# Mutating a minibinder against an aminotransferase domain protein

The target was an aminotransferase class I/class II domain-containing protein from Gammaproteobacteria.

Target sequence: MGVAFLHLTETQMPEMFAKPIHDLFGSRLLRLLLSNTQQTRDWIVSFMSAELPDVTTFLPEGTNQIWFDFSGLGLASNELKSLLTKQAKMALTPGTWFGEPNENFFRMNFAAPREQVQTSLQLLKAALDSRS

Starting binder sequence: SFRREMRKLEKQLIKQARKAEKQLKKTDKKQDKNGDDDDDKELNKLINKVFMPLAKMQDAQDYYNYKKFLNAQ

Here is the predicted structure of the unmutated complex.
């Protein structure tokens, strides 16, 4: 049930949503959206590697969801939740929704304008920096 | 009523996606004549009005599945 289940859920778009995306978008629009999503993903991975190396970031393939493991920060579970929601103002999905026992595992939906995604992660960095 | 609300949102998103596609086709014709940076603005409209709400439906479905999993334990 743990991480292997989460990877299957992440790599397979639910049938309810996959059909509407393919039916709604023409090939040019879909390519633009996929290219933009990939560019945002690549920025996220690069930013996390450079600025938040203690957070493990998992490169997604073909999806708008990215997983983080915050174990490297050494925060208590409720402290991590408070920092993410109240200081970084992020609405991340806990991995425990998918049977993951690691409470430091969170998923970010990056289907948003790139600048908005960038601002969210920069706020997370600022929140973590303010703790020292 | 969760399924009913999700189907209402889906119908709304389909309508918005068709509208966004028509706008992008109009922008393509104007760019053939003018050539500019409006693709970024139109892509952001598509993301805000269609892609992001569709992705939030993924999150809502995941929450629903999680609650069902808890009830099955």

All structures and binding outcomes here were computed, and none was measured.

## Helix 2 and target Trp97

Leu54Glu + Tyr66His on the target: a predicted impairment relative to the starting design, which remained the baseline. Binder Leu54 had grazed target Phe17 and Ile21, while binder Tyr66 had rested against target Trp97. The mutant could not be placed reliably. A carboxylate beside nonpolar residues and a smaller ring against tryptophan were both plausible costs.

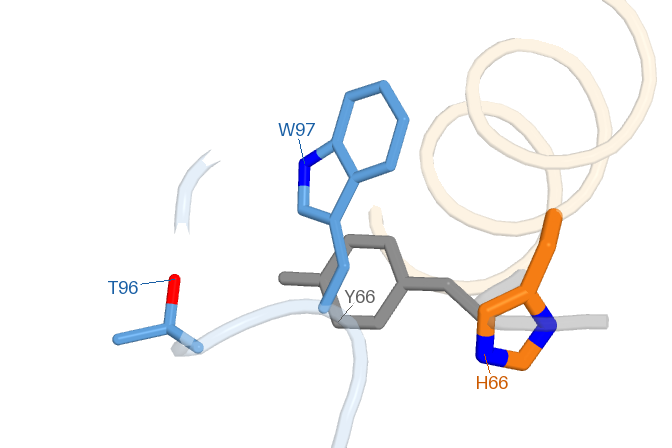
Tyr66His laid onto the baseline pose near target Thr96 and Trp97, with the old side chain gray, the new one orange and target residues blue. Throughout, dashed lines are the polar contacts of just the one model drawn; the description keeps to bonds found in a majority of the models.

Carrying Asn48Val + Leu54Gly + Tyr66Glu, the binder was predicted to bind far worse than the baseline. Binder Asn48 had touched target Pro113, but no dependable pose showed what valine did there. Glycine may have destabilized helix 2, and glutamate offered target Trp97 no aromatic face.

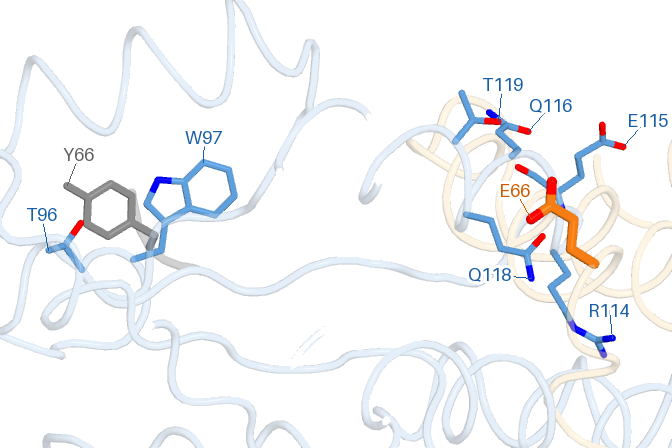
Tyr66Glu laid onto the baseline pose, with target residues including Thr96, Trp97 and Arg114.

## The two helices and the target's nonpolar surface

The Ile14Tyr + Asn48Asp mutant, modelled in complex with the target, was seemingly a stronger binder and became the baseline. On helix 1, Ile14 had lacked a steady contact, whereas the larger tyrosine reached target Leu24. Binder Asp48 stayed against target Pro113. The pose shifted: binder Leu13 met target Leu24, binder Ala20 met target Leu29, and binder Glu21 hydrogen-bonded to the backbone of target Gly26. Helix 2 gave up a salt bridge from Asp39 to target Arg28 and some packing. Neither mutation could be credited alone.

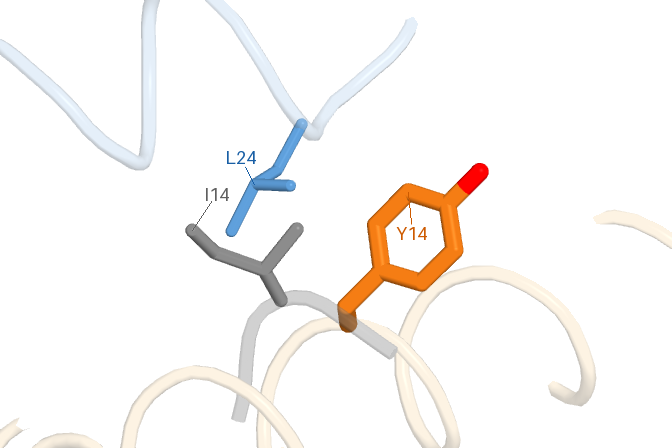
Ile14Tyr beside target Leu24.

Phe51Leu + Met52Ala + Leu54Tyr on the target: a predicted improvement, carried forward as the baseline. In the middle of helix 2, Leu51 kept the phenylalanine's contacts with target Leu33, Ala111 and Ala112 but released Asn36 and Pro113. Binder Ala52 still touched target Pro113, position 54 exchanged target Phe17 for Ile21 and Ala111, and binder Ala55 gained target Ala112. Smaller neighbours may have let the tyrosine settle against this surface.

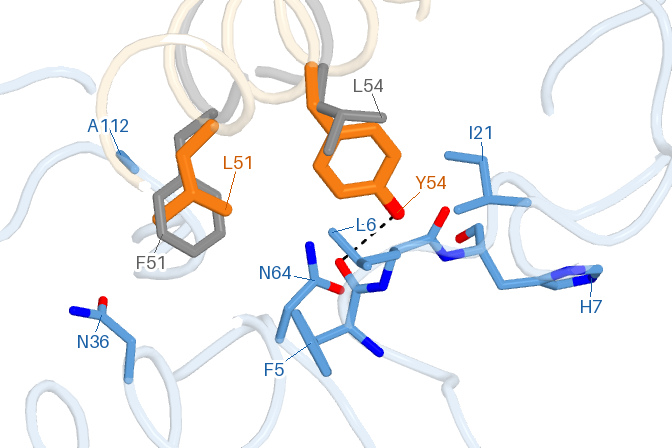
Phe51Leu and Leu54Tyr among target residues including Ile21, Asn36, Asn64 and Ala112.

## Helix 1 from target Met16 to Leu32

Carrying Arg3Ala + Leu24Gln + Asp48Ala, the binder was predicted to bind far worse than the baseline. Binder Arg3 had no steady partner, binder Leu24 had lain against target Arg28, Leu29 and Leu32, and binder Asp48 against target Pro113. The mutant's pose was uncertain. Polar glutamine probably suited the leucine patch poorly, although its effect was not isolated.

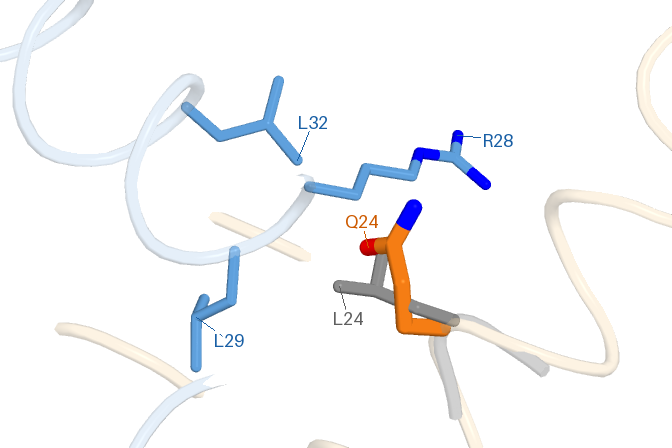
Leu24Gln laid onto the baseline pose beside target Arg28, Leu29 and Leu32.

The modelled Glu21Leu + Ala52Glu mutant seemed a much weaker binder, with no trustworthy pose. Binder Glu21 had touched target Leu29 and hydrogen-bonded to the target's Gly26 backbone, a bond that a leucine side chain cannot make. Glutamate at binder position 52 also brought bulk and charge where alanine had met target Pro113. Either could have hurt.

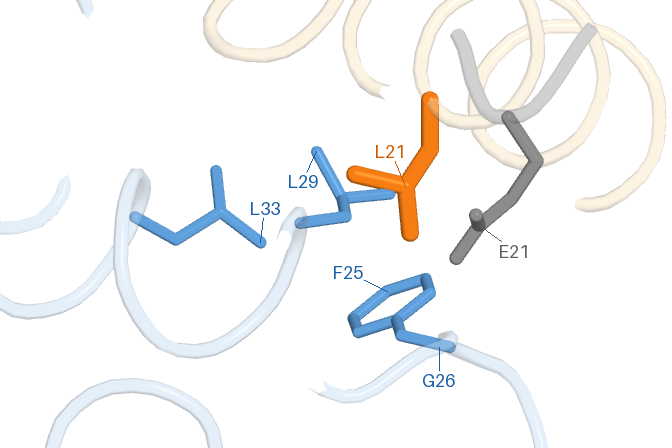
Glu21Leu laid onto the baseline pose near target Phe25, Gly26, Leu29 and Leu33.

Arg3Lys + Glu10Asp on the target: a predicted impairment, although both charges were preserved. Binder position 3 remained without a steady contact. Binder Glu10 had leaned on target Met16, whereas the shorter aspartate only brushed target Phe17, and binder Met57 also lost Met16. These small changes did not clearly explain the result.

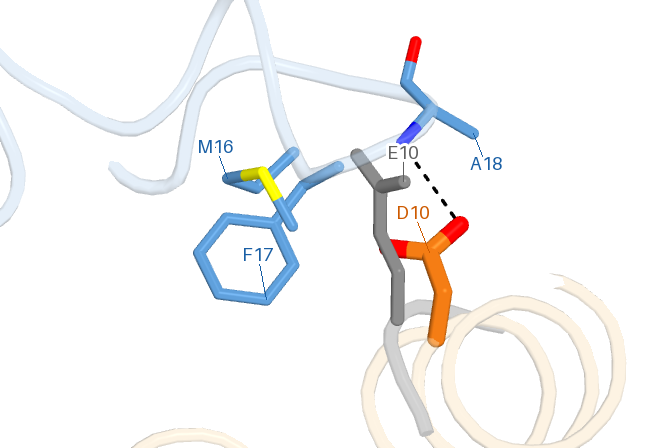
Glu10Asp near target Met16, Phe17 and Ala18.

## Helix 2 against target Ala111 and Arg107

Carrying Leu51Phe + Asp62Ser, the binder was expected to bind far worse than the baseline, and its placement was unreliable. Phenylalanine restored bulk where binder Leu51 had fitted against target Leu33, Ala111 and Ala112. Binder Asp62 had touched target Phe98 and formed a salt bridge with target Arg107, which neutral serine could not reproduce.

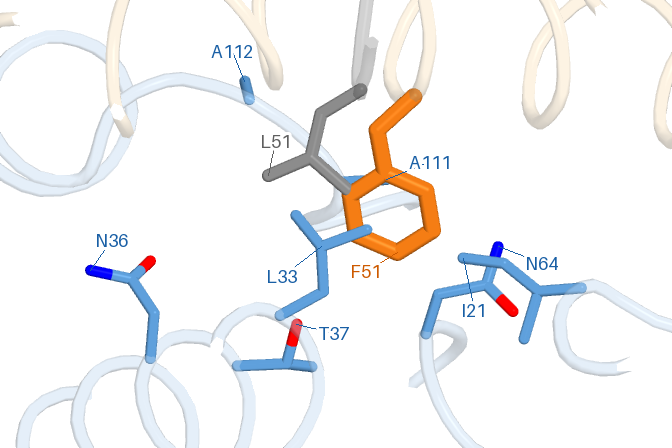
Leu51Phe among target residues including Leu33, Asn36, Ala111 and Ala112.

The Ala20Ser + Asp62Phe mutant, modelled with the target, appeared to be a weaker binder. Binder Ser20 kept target Leu29. Binder Phe62 lay against target Phe5, Gln65, Phe98 and Arg107, without the salt bridge. In the shifted pose, binder Tyr54 gained a hydrogen bond to target His22, while binder Leu43, Ala52 and Ala55 lost packing. The new contacts apparently did not repay the losses.

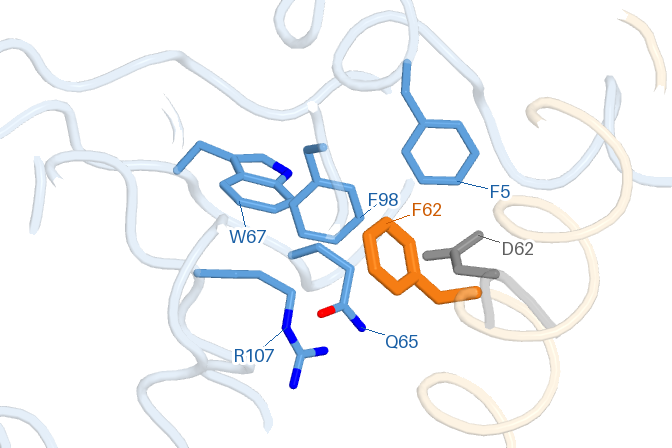
Asp62Phe near target Phe5, Gln65, Phe98 and Arg107, with the old binder laid onto the new pose.

Leu51Phe + Tyr54Phe on the target: a large predicted impairment. Both binder positions kept their partners, and Phe51 added target Asn36. Elsewhere, binder Leu43, Ala52 and Met57 lost target Leu32, Pro113 and Met16, respectively. Both returns to Phe51 had fared badly, suggesting that its bulk disturbed nearby packing, but the missing tyrosine hydroxyl could also have mattered.

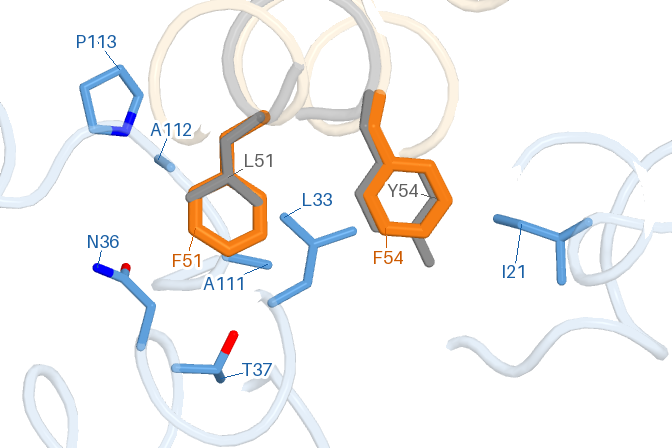
Leu51Phe and Tyr54Phe with target residues including Ile21, Leu33, Asn36 and Ala111.

Carrying Met6Tyr + Asp62Pro, the binder was predicted to bind much more weakly than the baseline. On helix 1, Tyr6 kept target Met16 and added Phe17. Binder Pro62 touched target Thr93 in place of Phe98 and Arg107, and binder Ala52 and Met57 again lost their partners. Proline removed the salt bridge and, lacking a backbone amide hydrogen, may also have distorted helix 2.

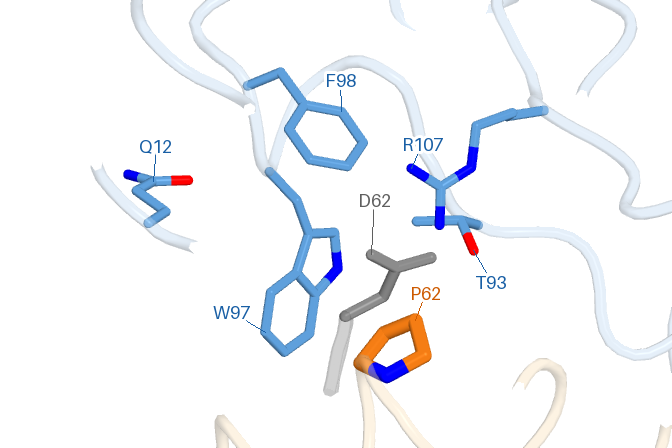
Asp62Pro near target Thr93, Trp97, Phe98 and Arg107.

## Helix 1 beside target Gly26 and Arg28

The modelled Glu21Val + Asn65Phe mutant looked a far weaker binder. Binder Val21 lost the hydrogen bond to target Gly26 and merely grazed target Leu24. Binder Asn65 had brushed target Thr11, but phenylalanine found no steady partner, and binder Asp62 and Tyr63 lost target Phe98 and Trp97, respectively. Together with the Glu21Leu mutant, this suggested that the backbone hydrogen bond mattered.

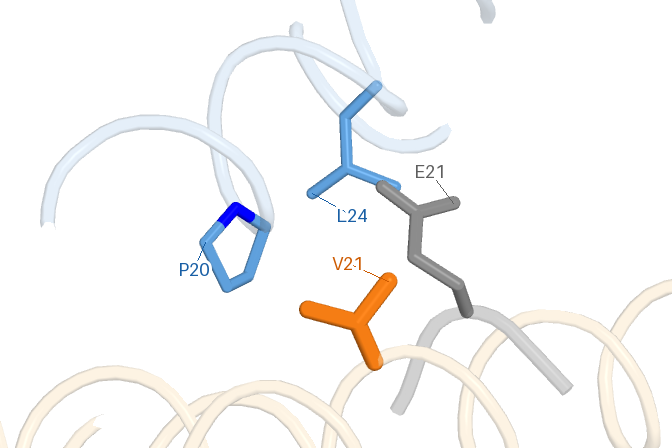
Glu21Val near target Pro20 and Leu24, with the old binder laid onto the new pose.

Tyr14Leu + Leu24Ile + Asp28Glu on the target: a probable wash in the predictions, so the baseline stayed. Binder Leu14 still met target Leu24, binder Ile24 kept target Arg28, Leu29 and Leu32, and binder Glu28 preserved the salt bridge to Arg28. Binder Ile47 lost target Leu32. These positions apparently tolerated new shapes when nonpolar packing and negative charge were retained.

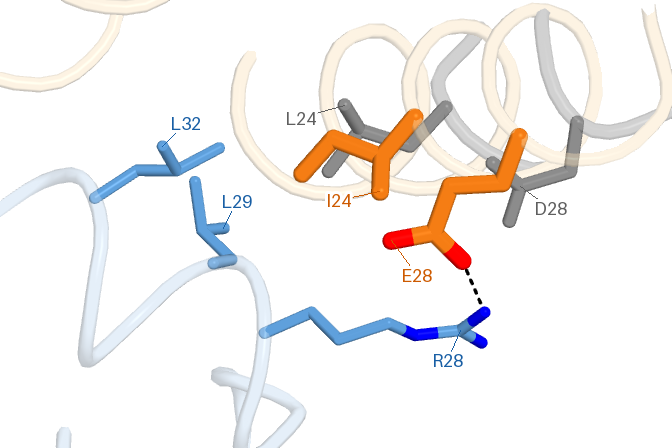
Leu24Ile and Asp28Glu beside target Arg28, Leu29 and Leu32.

## Helix 2 around target Asn109

Carrying Ala55Ile + Tyr66His, the binder was computed to bind far worse than the baseline. Binder Ile55 kept target Ala112 and added Asn109, while binder His66 stayed on target Trp97. The pose shifted, however, and binder Ala52 and Met57 lost target Pro113 and Met16. The branched isoleucine may have displaced helix 2, although histidine at 66 had also appeared in an earlier unfavorable mutant.

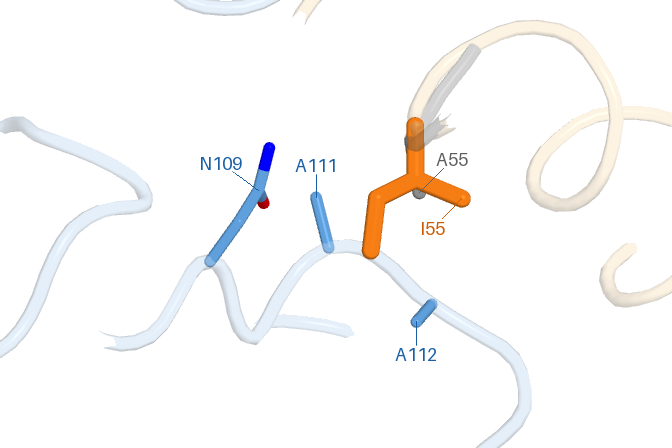
Ala55Ile beside target Asn109, Ala111 and Ala112.

The Asp28Ala + Gln58Ala mutant, modelled in the complex, was seemingly a much weaker binder and had no convincing pose. Binder Asp28 had paired with target Arg28, while binder Gln58 had only skimmed target Asn64, Gln65 and Asn109. Losing the salt bridge was a plausible cause, consistent with the tolerance of glutamate, but Gln58 could have contributed.

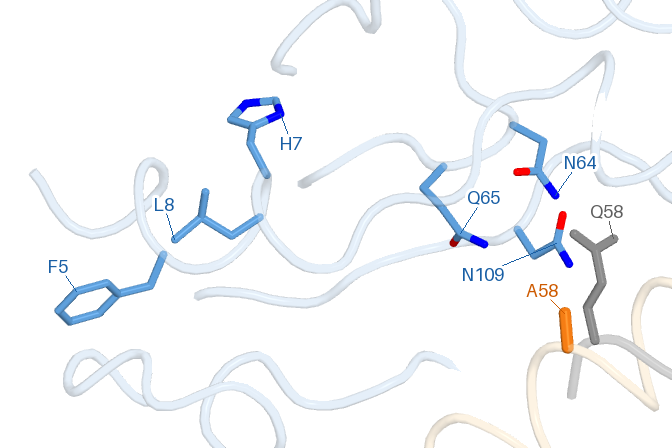
Gln58Ala among target residues including Asn64, Gln65 and Asn109.

Glu10Arg + Asp59Tyr on the target: a predicted improvement, adopted as the baseline. Binder Arg10 gave up target Met16 and had no steady contact. Binder Asp59 had only grazed target Asn109, whereas tyrosine nestled against target Met90, Thr93 and Trp97. Binder Tyr54 also gained target Phe17. Covering that largely nonpolar patch with a ring was the likeliest explanation, though the charge reversal at position 10 was not tested separately.

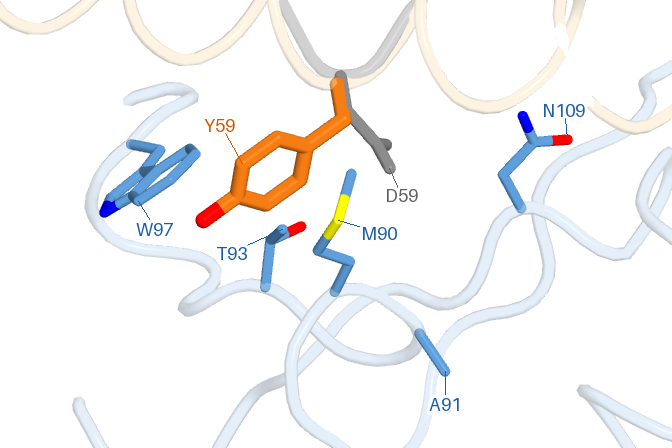
Asp59Tyr near target Met90, Thr93, Trp97 and Asn109.

## The whole interface

This last mutant was the best design overall, predicted to bind far better than the start and with a confidently modelled interface. It carried Glu10Arg + Ile14Tyr + Asn48Asp + Phe51Leu + Met52Ala + Leu54Tyr + Asp59Tyr.

Final binder sequence: SFRREMRKLRKQLYKQARKAEKQLKKTDKKQDKNGDDDDDKELNKLIDKVLAPYAKMQYAQDYYNYKKFLNAQ

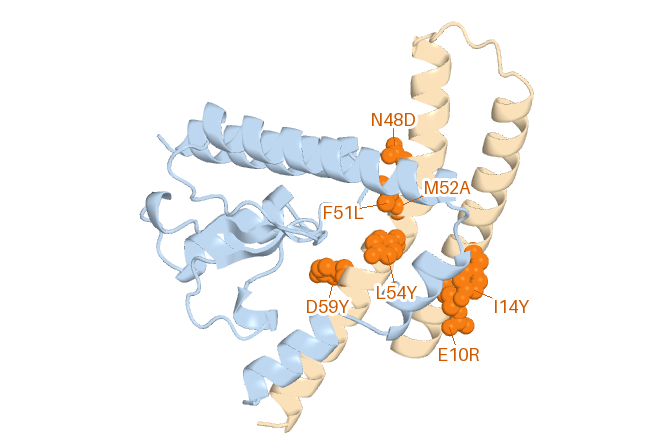
The final complex, with the target pale blue, the binder pale orange and side chains that differ from the start as orange spheres.

Because mutations came in groups, the preferences of single positions remained inferences. On binder helix 1, the predictions favored a tyrosine or leucine at 14 against target Leu24, and an aliphatic side chain at 24 against target Leu29 and Leu32. They also favored Glu21 for the target's Gly26 backbone and an acid at 28 for target Arg28.

On binder helix 2, they favored leucine at 51 and small alanines at 52 and 55 along target Ala111 to Pro113. Binder Tyr54 suited target Phe17 and Ile21, and in the final model it hydrogen-bonded to target Asn64. Binder tyrosines 59, 63 and 66 gathered around target Trp97, with binder Asp62 paired to target Arg107.

The predictions disfavored mutants that removed the binder's acids at 21, 28 or 62, added bulk at 51, 52 or 55, made position 24 polar, put glutamate or glycine at 54, or replaced Tyr66.